# Binding along a strand and a helix of a DsrE family protein

The surface this minibinder covered on its target, a DsrE family protein, consisted of an exposed β-strand edge, the loop leading into it and the largely hydrophobic face of a neighboring helix.

Target sequence: MGRQLPRADVLLAVMGGPHVNDTVTSAVRLAQALLERGATVQIWTCGHATGLTKQSLGGSKPRNLENWEYDYPSSAMLAKELLDSFPEQLTWYSCRFCTEERGSQPHIEQIRLRPPFKFTEHLDAVDNALFLGVC

Starting binder, 65 residues: GIHVIIWNKKLGIFEFEIENPEVFTEAMIYFLLELSRLSKEGEPSEETREELRRKFEERIERAAA

This is the structural model for those sequences.
């Protein structure tokens, strides 16, 4: 009766503890390496990590007259590029309650909101899970 | 450093602290490949888990040197 999540080889769960920017960068690098090797990957963000895919972050960090010498993509643009590159291998979920509690909406359009009390469905869909940012 | 908890459906939970983010991706790919291979070999033993943990820690140390 209910929906089943697509199977994936690995779940990368970014839980939003301290050093969230470094943690997300490491998760994205690992995800890209796994995807390039043909693996299927789920990403889950919770806590502070839900803010990293907000539409309001734009395509890159601000580069107006104050910061024009750098062209670093925002975390949201990095996520978008990864999802666009691997649309059949990568799914990115974000905790609905943390998103609402922290005002992290709207996300970029490729992010799927999921309630955290259904997290076991995500675990059921994978053989391996990595949890980052747990403290 | 990067604190990582790894869960495998058959082999259970592993926990590591990886000090250098530059080695994180390679180390995790290695560990995931070994987990996948060992999880197909039947029921886990504590000796198997300890050997996997030791090999992974040795690889992280060597890569950081």
């Amino acid at each position: 009766m209910g929906r089943q999540l697509p199977r994936a080889d690995v779940l990368l769960a970014v839980m939003g503890g301290p050093h969230v920017n470094d943690t997300v960068t490491s998760a994205v690098r690992l995800a890209q390496a796994l995807l390039e090797r043909g693996a299927t990957v789920q990403i889950w963000t919770c806590g502070h990590a839900t803010g990293l895919t907000k539409q309001s972050l734009g395509g890159s960090k601000p580069r107006n007259l104050e910061n024009w010498e750098y062209d670093y993509p925002s975390s949201a643009m990095l996520a978008k590029e990864l999802l666009d590159s691997f649309p059949e291998q990568l799914t990115w979920y974000s905790c609905r309650f943390c998103t609402e509690e922290r005002g992290s909406q709207p996300h970029i359009e490729q992010i799927r909101l999921r309630p955290p009390f259904k997290f076991t469905e995500h675990l059921d869909a994978v053989d391996n899970a990595l949890f980052l940012g747990v403290c | 450093g990067i604190h990582v908890i790894i869960w495998n459906k058959k082999l259970g939970i592993f926990e590591f602290e990886i000090e250098n983010p530059e080695v994180f991706t390679e180390a995790m790919i290695y560990f995931l490949l070994e987990l996948s291979r060992l999880s197909k070999e039947g029921e886990p033993s504590e000796e198997t888990r300890e050997e996997l943990r030791r090999k992974f820690e040795e690889r992280i140390e060597r890569a950081a040197a």

The binder's first strand paired with the target backbone at A129 and F131, and the loop after it reached target D127. Its first helix laid F24, T25, M28 and L32 across a patch built around target L30, L130 and L132.

All structures and binding changes here were predicted, not measured. Each variant carried one or two swaps in the binder and was compared with the reference, the best design up to that point.

## The paired strand and the loop beyond it

The first variant combined K9->R and E61->R, and predicted affinity improved over the starting design. In the loop, arginine kept lysine's salt bridge to target D127, but hydrogen-bonded to the target backbone at L123 and V126 instead of D124 and V126. Its broad guanidinium group may have suited those carbonyls, despite the positive target R7 nearby. Position 61, in the second helix, had no lasting contact either way. Both swaps were kept, though neither could be credited alone.

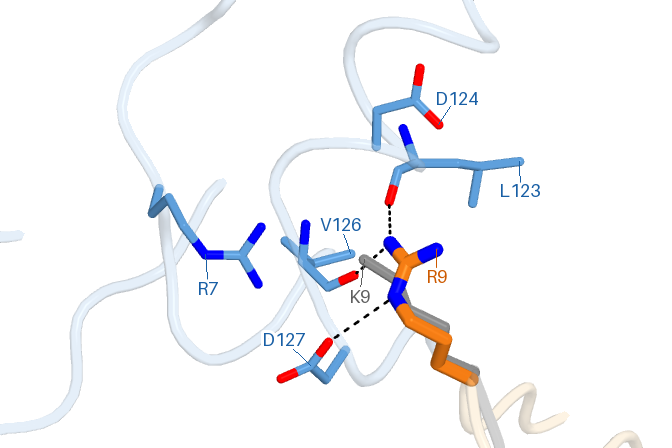
K9->R beside target R7, L123, D124, V126 and D127, with the old side chain gray, the new one orange and target residues blue. These views use one predicted model apiece and draw its polar contacts as dashes; the text goes by what most predictions agree on, which may be fewer bonds.

The verdict on I5->K with P21->N was reduced predicted binding. On the strand, lysine preserved the backbone bond to target F131 but lost isoleucine's packing against target F131 and V134, a plausible cost even though binder H3 gained a backbone bond to target G133. Position 21, in the first helix, made no stable contact before or after.

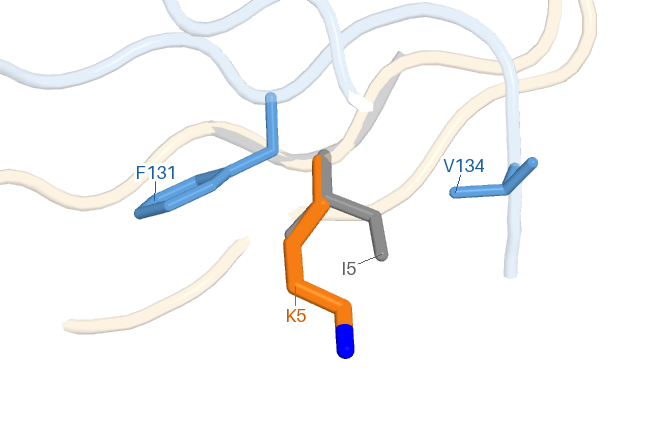
I5->K with target F131 and V134.

Basically, I2->V with F24->S pushed modelled binding sharply downward. The F24 ring had rested on target S26, L30 and L132, and the small, polar serine held none of them. Valine also gave up the faint contacts of strand residue I2. Other packing shifted, but losing the ring was probably the larger problem.

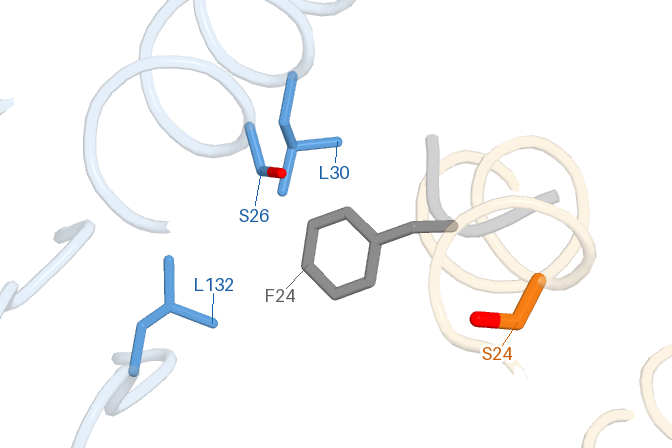
F24->S with target S26, L30 and L132.

Pairing R9->K with L35->Q seemed to hurt predicted binding. Lysine returned to its earlier arrangement, bonding to the backbone of target D124 in place of L123. On the first helix, glutamine turned a glancing contact with target N128 into a hydrogen bond. The result fitted a preference for arginine at 9, although Q35 could have shared the blame.

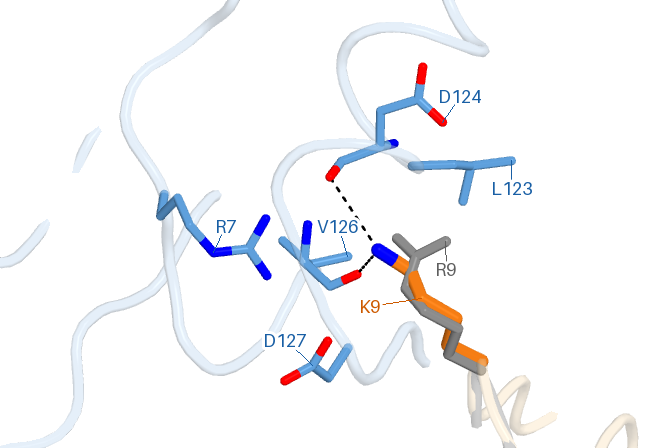
R9->K among target R7, L123, D124, V126 and D127.

With I6->V, computed affinity showed no real departure from the reference. Both side chains packed from the strand onto target L130, suggesting that isoleucine's extra carbon added little. The reference kept I6.

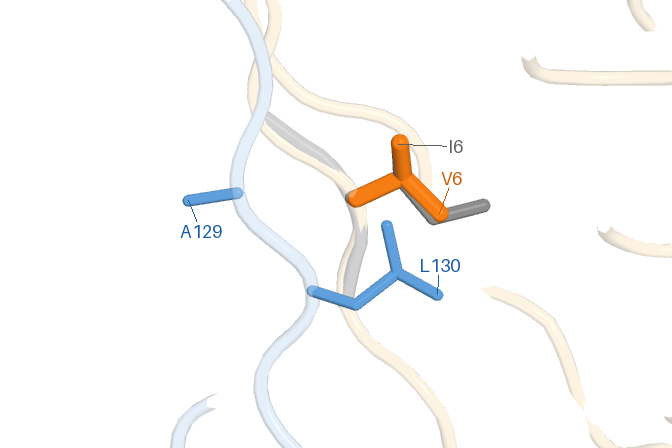
I6->V next to target A129 and L130.

## The first helix and the strand alongside

For L38->A, the computed verdict was improved binding. Neither residue at this first-helix position held a target contact, so any effect was presumably indirect. The smaller, helix-friendly alanine may have let the binder settle differently: its I29 gained packing against target L30 and A33, and its R9 against target D127. A38 joined the reference.

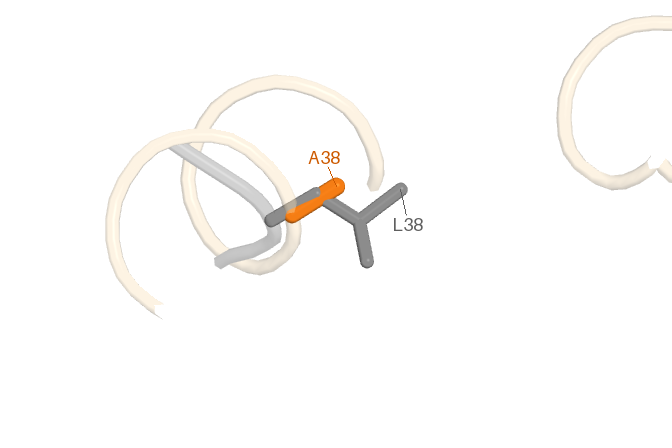
L38->A, with no target residue near enough to draw.

L35->F pushed predicted binding downward. The ring only grazed target N128, as leucine had. Binder W7 picked up a contact with target D127, but binder I29 lost its new packing on target L30 and A33, so the added bulk may have nudged the helix out of place.

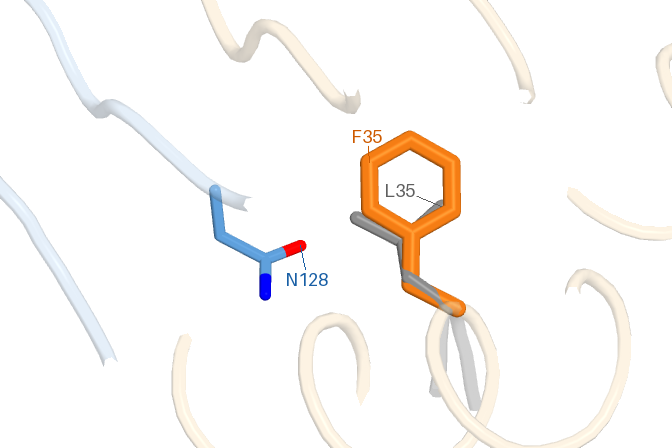
L35->F beside target N128.

I6->V, tried again on the A38 reference, seemed to do nothing to modelled binding. Valine still lay against target L130, and extra packing from binder W7 onto target D127 and N128 brought no clear benefit. Isoleucine stayed.

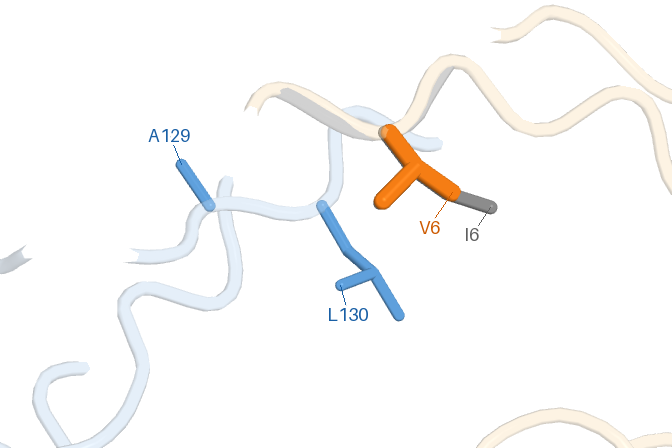
I6->V with target A129 and L130.

## The edges of the site

With I2->L and P21->H, predicted affinity declined from the reference. Leucine moved from brushing target S26 and L132 to packing on target T23, while histidine made a hydrogen bond to target S26, which proline had only skimmed. However, binder V4 lost target L130 and binder I29 lost target L30. Gains at the rim may have come at the expense of central packing.

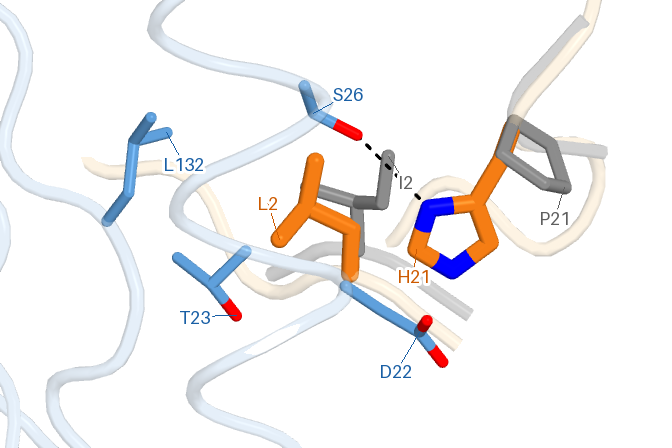
I2->L and P21->H near target D22, T23, S26 and L132.

The verdict on I2->S with R9->V was greatly reduced binding in the prediction. Valine retained the backbone bond and packing with target D127, but its nonpolar side chain could form neither the salt bridge nor the hydrogen bonds to target L123 and V126. Serine dropped I2's light contacts, and the strand lost packing on target L130 and V134. Either swap could have contributed.

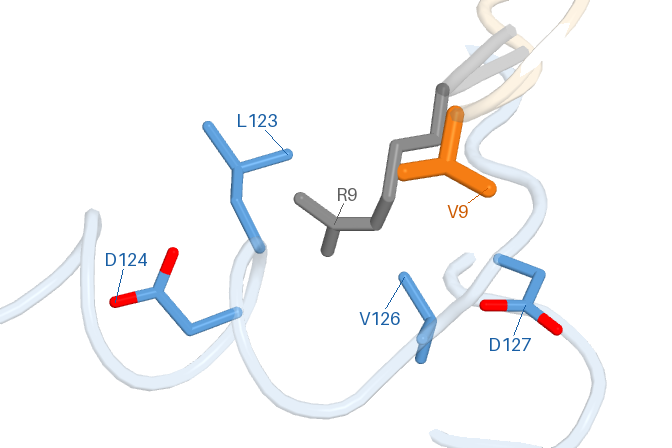
R9->V facing target L123, D124, V126 and D127.

Together, S36->N and E57->R pushed predicted binding upward. On the first helix, serine had made no persistent contact, whereas the longer asparagine hydrogen-bonded to target N128. Amides can both donate and accept such bonds, making them natural partners. Position 57, in the second helix, stayed off the target, though its charge reversal could also have mattered. Both swaps were carried forward.

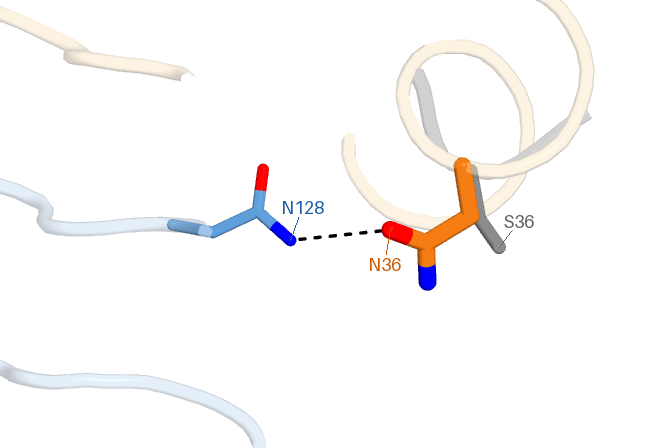
S36->N beside target N128.

## Side chains around the strand pairing

The V4->M and W7->I variant seemed to hurt modelled binding badly. Isoleucine preserved the backbone bond to target A129, but packed on target F131 instead of covering L123 and A129 as tryptophan had. Methionine kept target L132 and lost L130. Binder R9's salt bridge also disappeared, as did binder I29's contact with target L30, suggesting a disturbance beyond the strand.

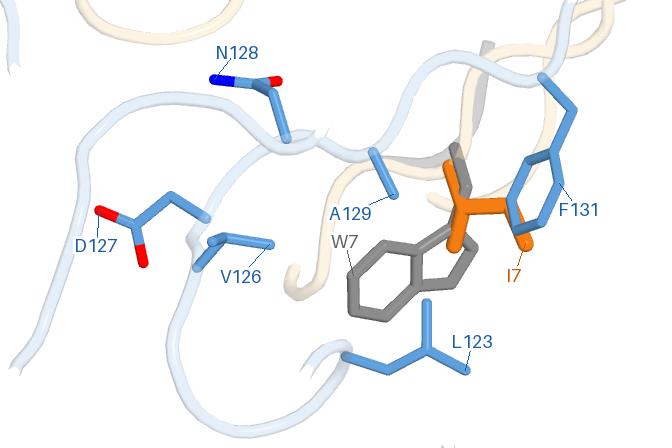
W7->I among target L123, V126, D127, N128, A129 and F131.

For I2->S with N36->R, expected affinity fell below the reference. Arginine did not replace asparagine's hydrogen bond to target N128, and serine again lost the light touch on target S26 and L132. Binder V4 and L32 also came off target L130, and binder R9 lost its salt bridge, leaving no single clear cause.

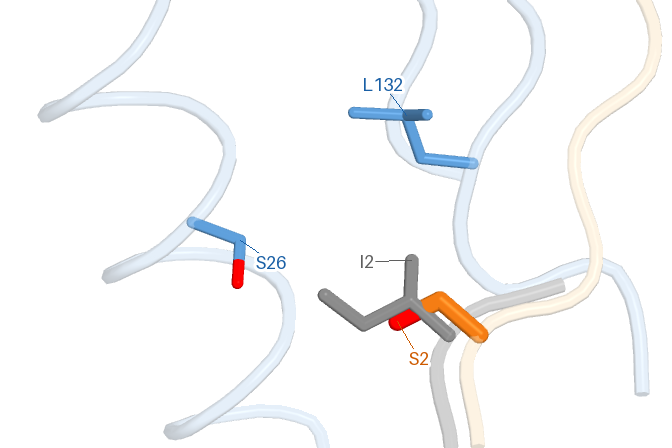
I2->S with target S26 and L132.

The modelled verdict on I5->L with T25->L was much weaker binding. L5 kept the strand's backbone bond but packed on target F131 rather than V134, while helix position 25 contacted target L30 with either residue. Elsewhere, binder V4, I29 and N36 lost their contacts with target L130, L30 and N128, respectively. Both swaps removed a β-branched side chain, so shape may have mattered more than hydrophobicity.

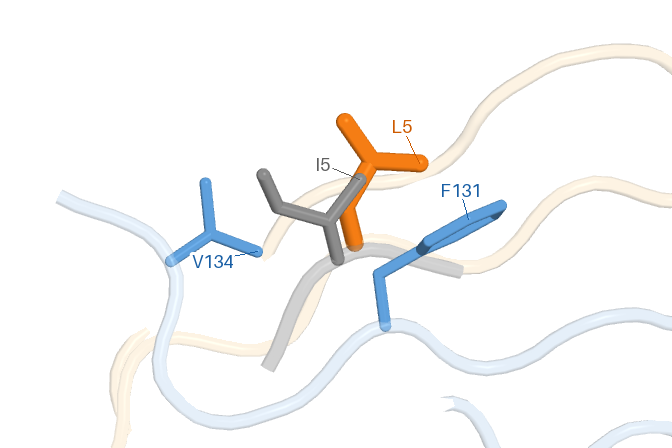
I5->L beside target F131 and V134.

## Charges on and off the interface

Basically, E17->H with R59->E moved predicted binding nowhere. These positions, on the second strand and second helix, had no sustained target contact before or after, which probably explained their tolerance of altered charge. Neither swap was kept.

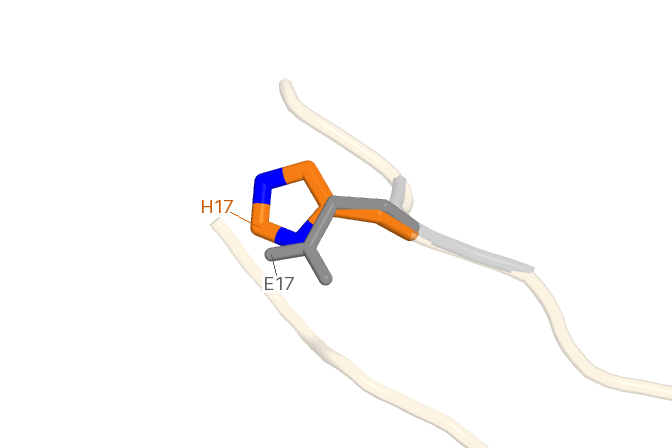
E17->H, with no target residue close enough to show.

R9->L seemed to hurt considerably in the prediction. Leucine packed on target D127 and kept the backbone bond there, but lost the salt bridge and the hydrogen bonds to target L123 and V126. Because this swap came alone, it was the clearest sign that those polar interactions outweighed any repulsion from target R7.

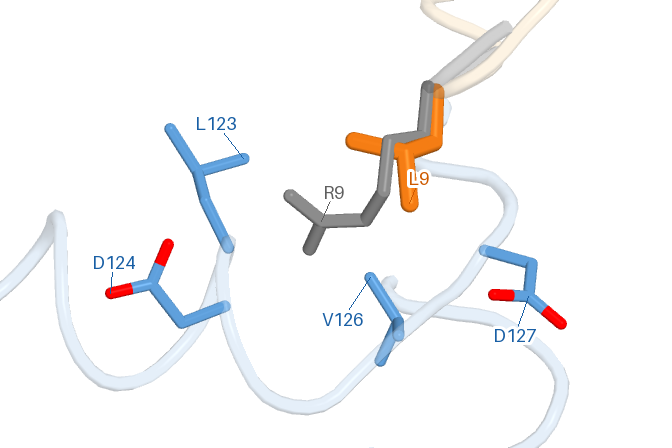
R9->L facing target L123, D124, V126 and D127.

With W7->A and I29->E, computed affinity declined steeply from the reference. Alanine kept the backbone bond to target A129 but none of tryptophan's packing. On the helix, glutamate formed a salt bridge with target R37 in place of isoleucine's packing on target L30, A33 and R37. The new charge pair apparently could not repay so much lost hydrophobic contact.

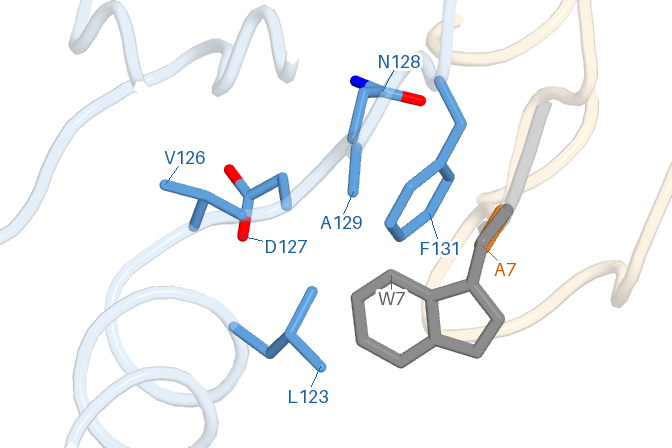
W7->A among target L123, V126, D127, N128, A129 and F131.

## The whole interface

The best design carried K9->R, S36->N, L38->A, E57->R and E61->R. It was predicted to bind far better than the start, and its interface was modelled with confidence.

Final binder: GIHVIIWNRKLGIFEFEIENPEVFTEAMIYFLLELNRASKEGEPSEETREELRRKFRERIRRAAA

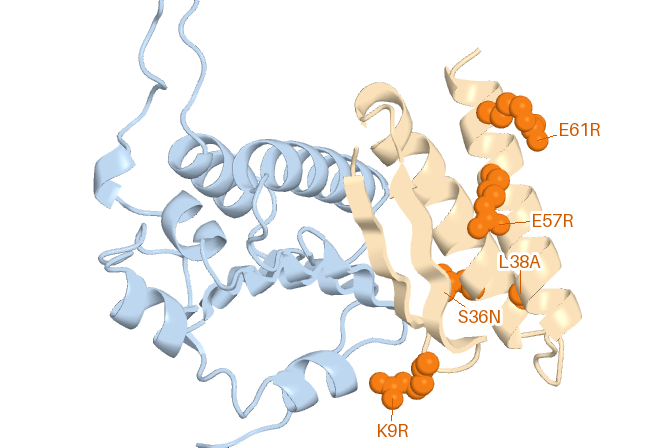
The final complex, with the target pale blue, the binder pale orange and side chains that differ from the start as orange spheres.

The predictions favored a binder strand paired with target A129 and F131, carrying V4, I5, isoleucine or valine at 6, and a large aromatic at 7. Just beyond it, N8 hydrogen-bonded to target N128, and position 9 did best with a long, positive hydrogen-bond donor, arginine, facing target D127 and the nearby backbone.

On the first helix, the favored design used F24, T25, M28, I29 and L32 to cover the patch around target L30 and L130, with an amide at 36 for target N128 and a small residue at 38. The predictions argued against a nonpolar residue at 9 or a bulky ring at 35. With the caveat that these swaps came in pairs, they also argued against shrinking W7 or F24, replacing I2 or I5, and trading hydrophobic packing for a polar contact at the rim.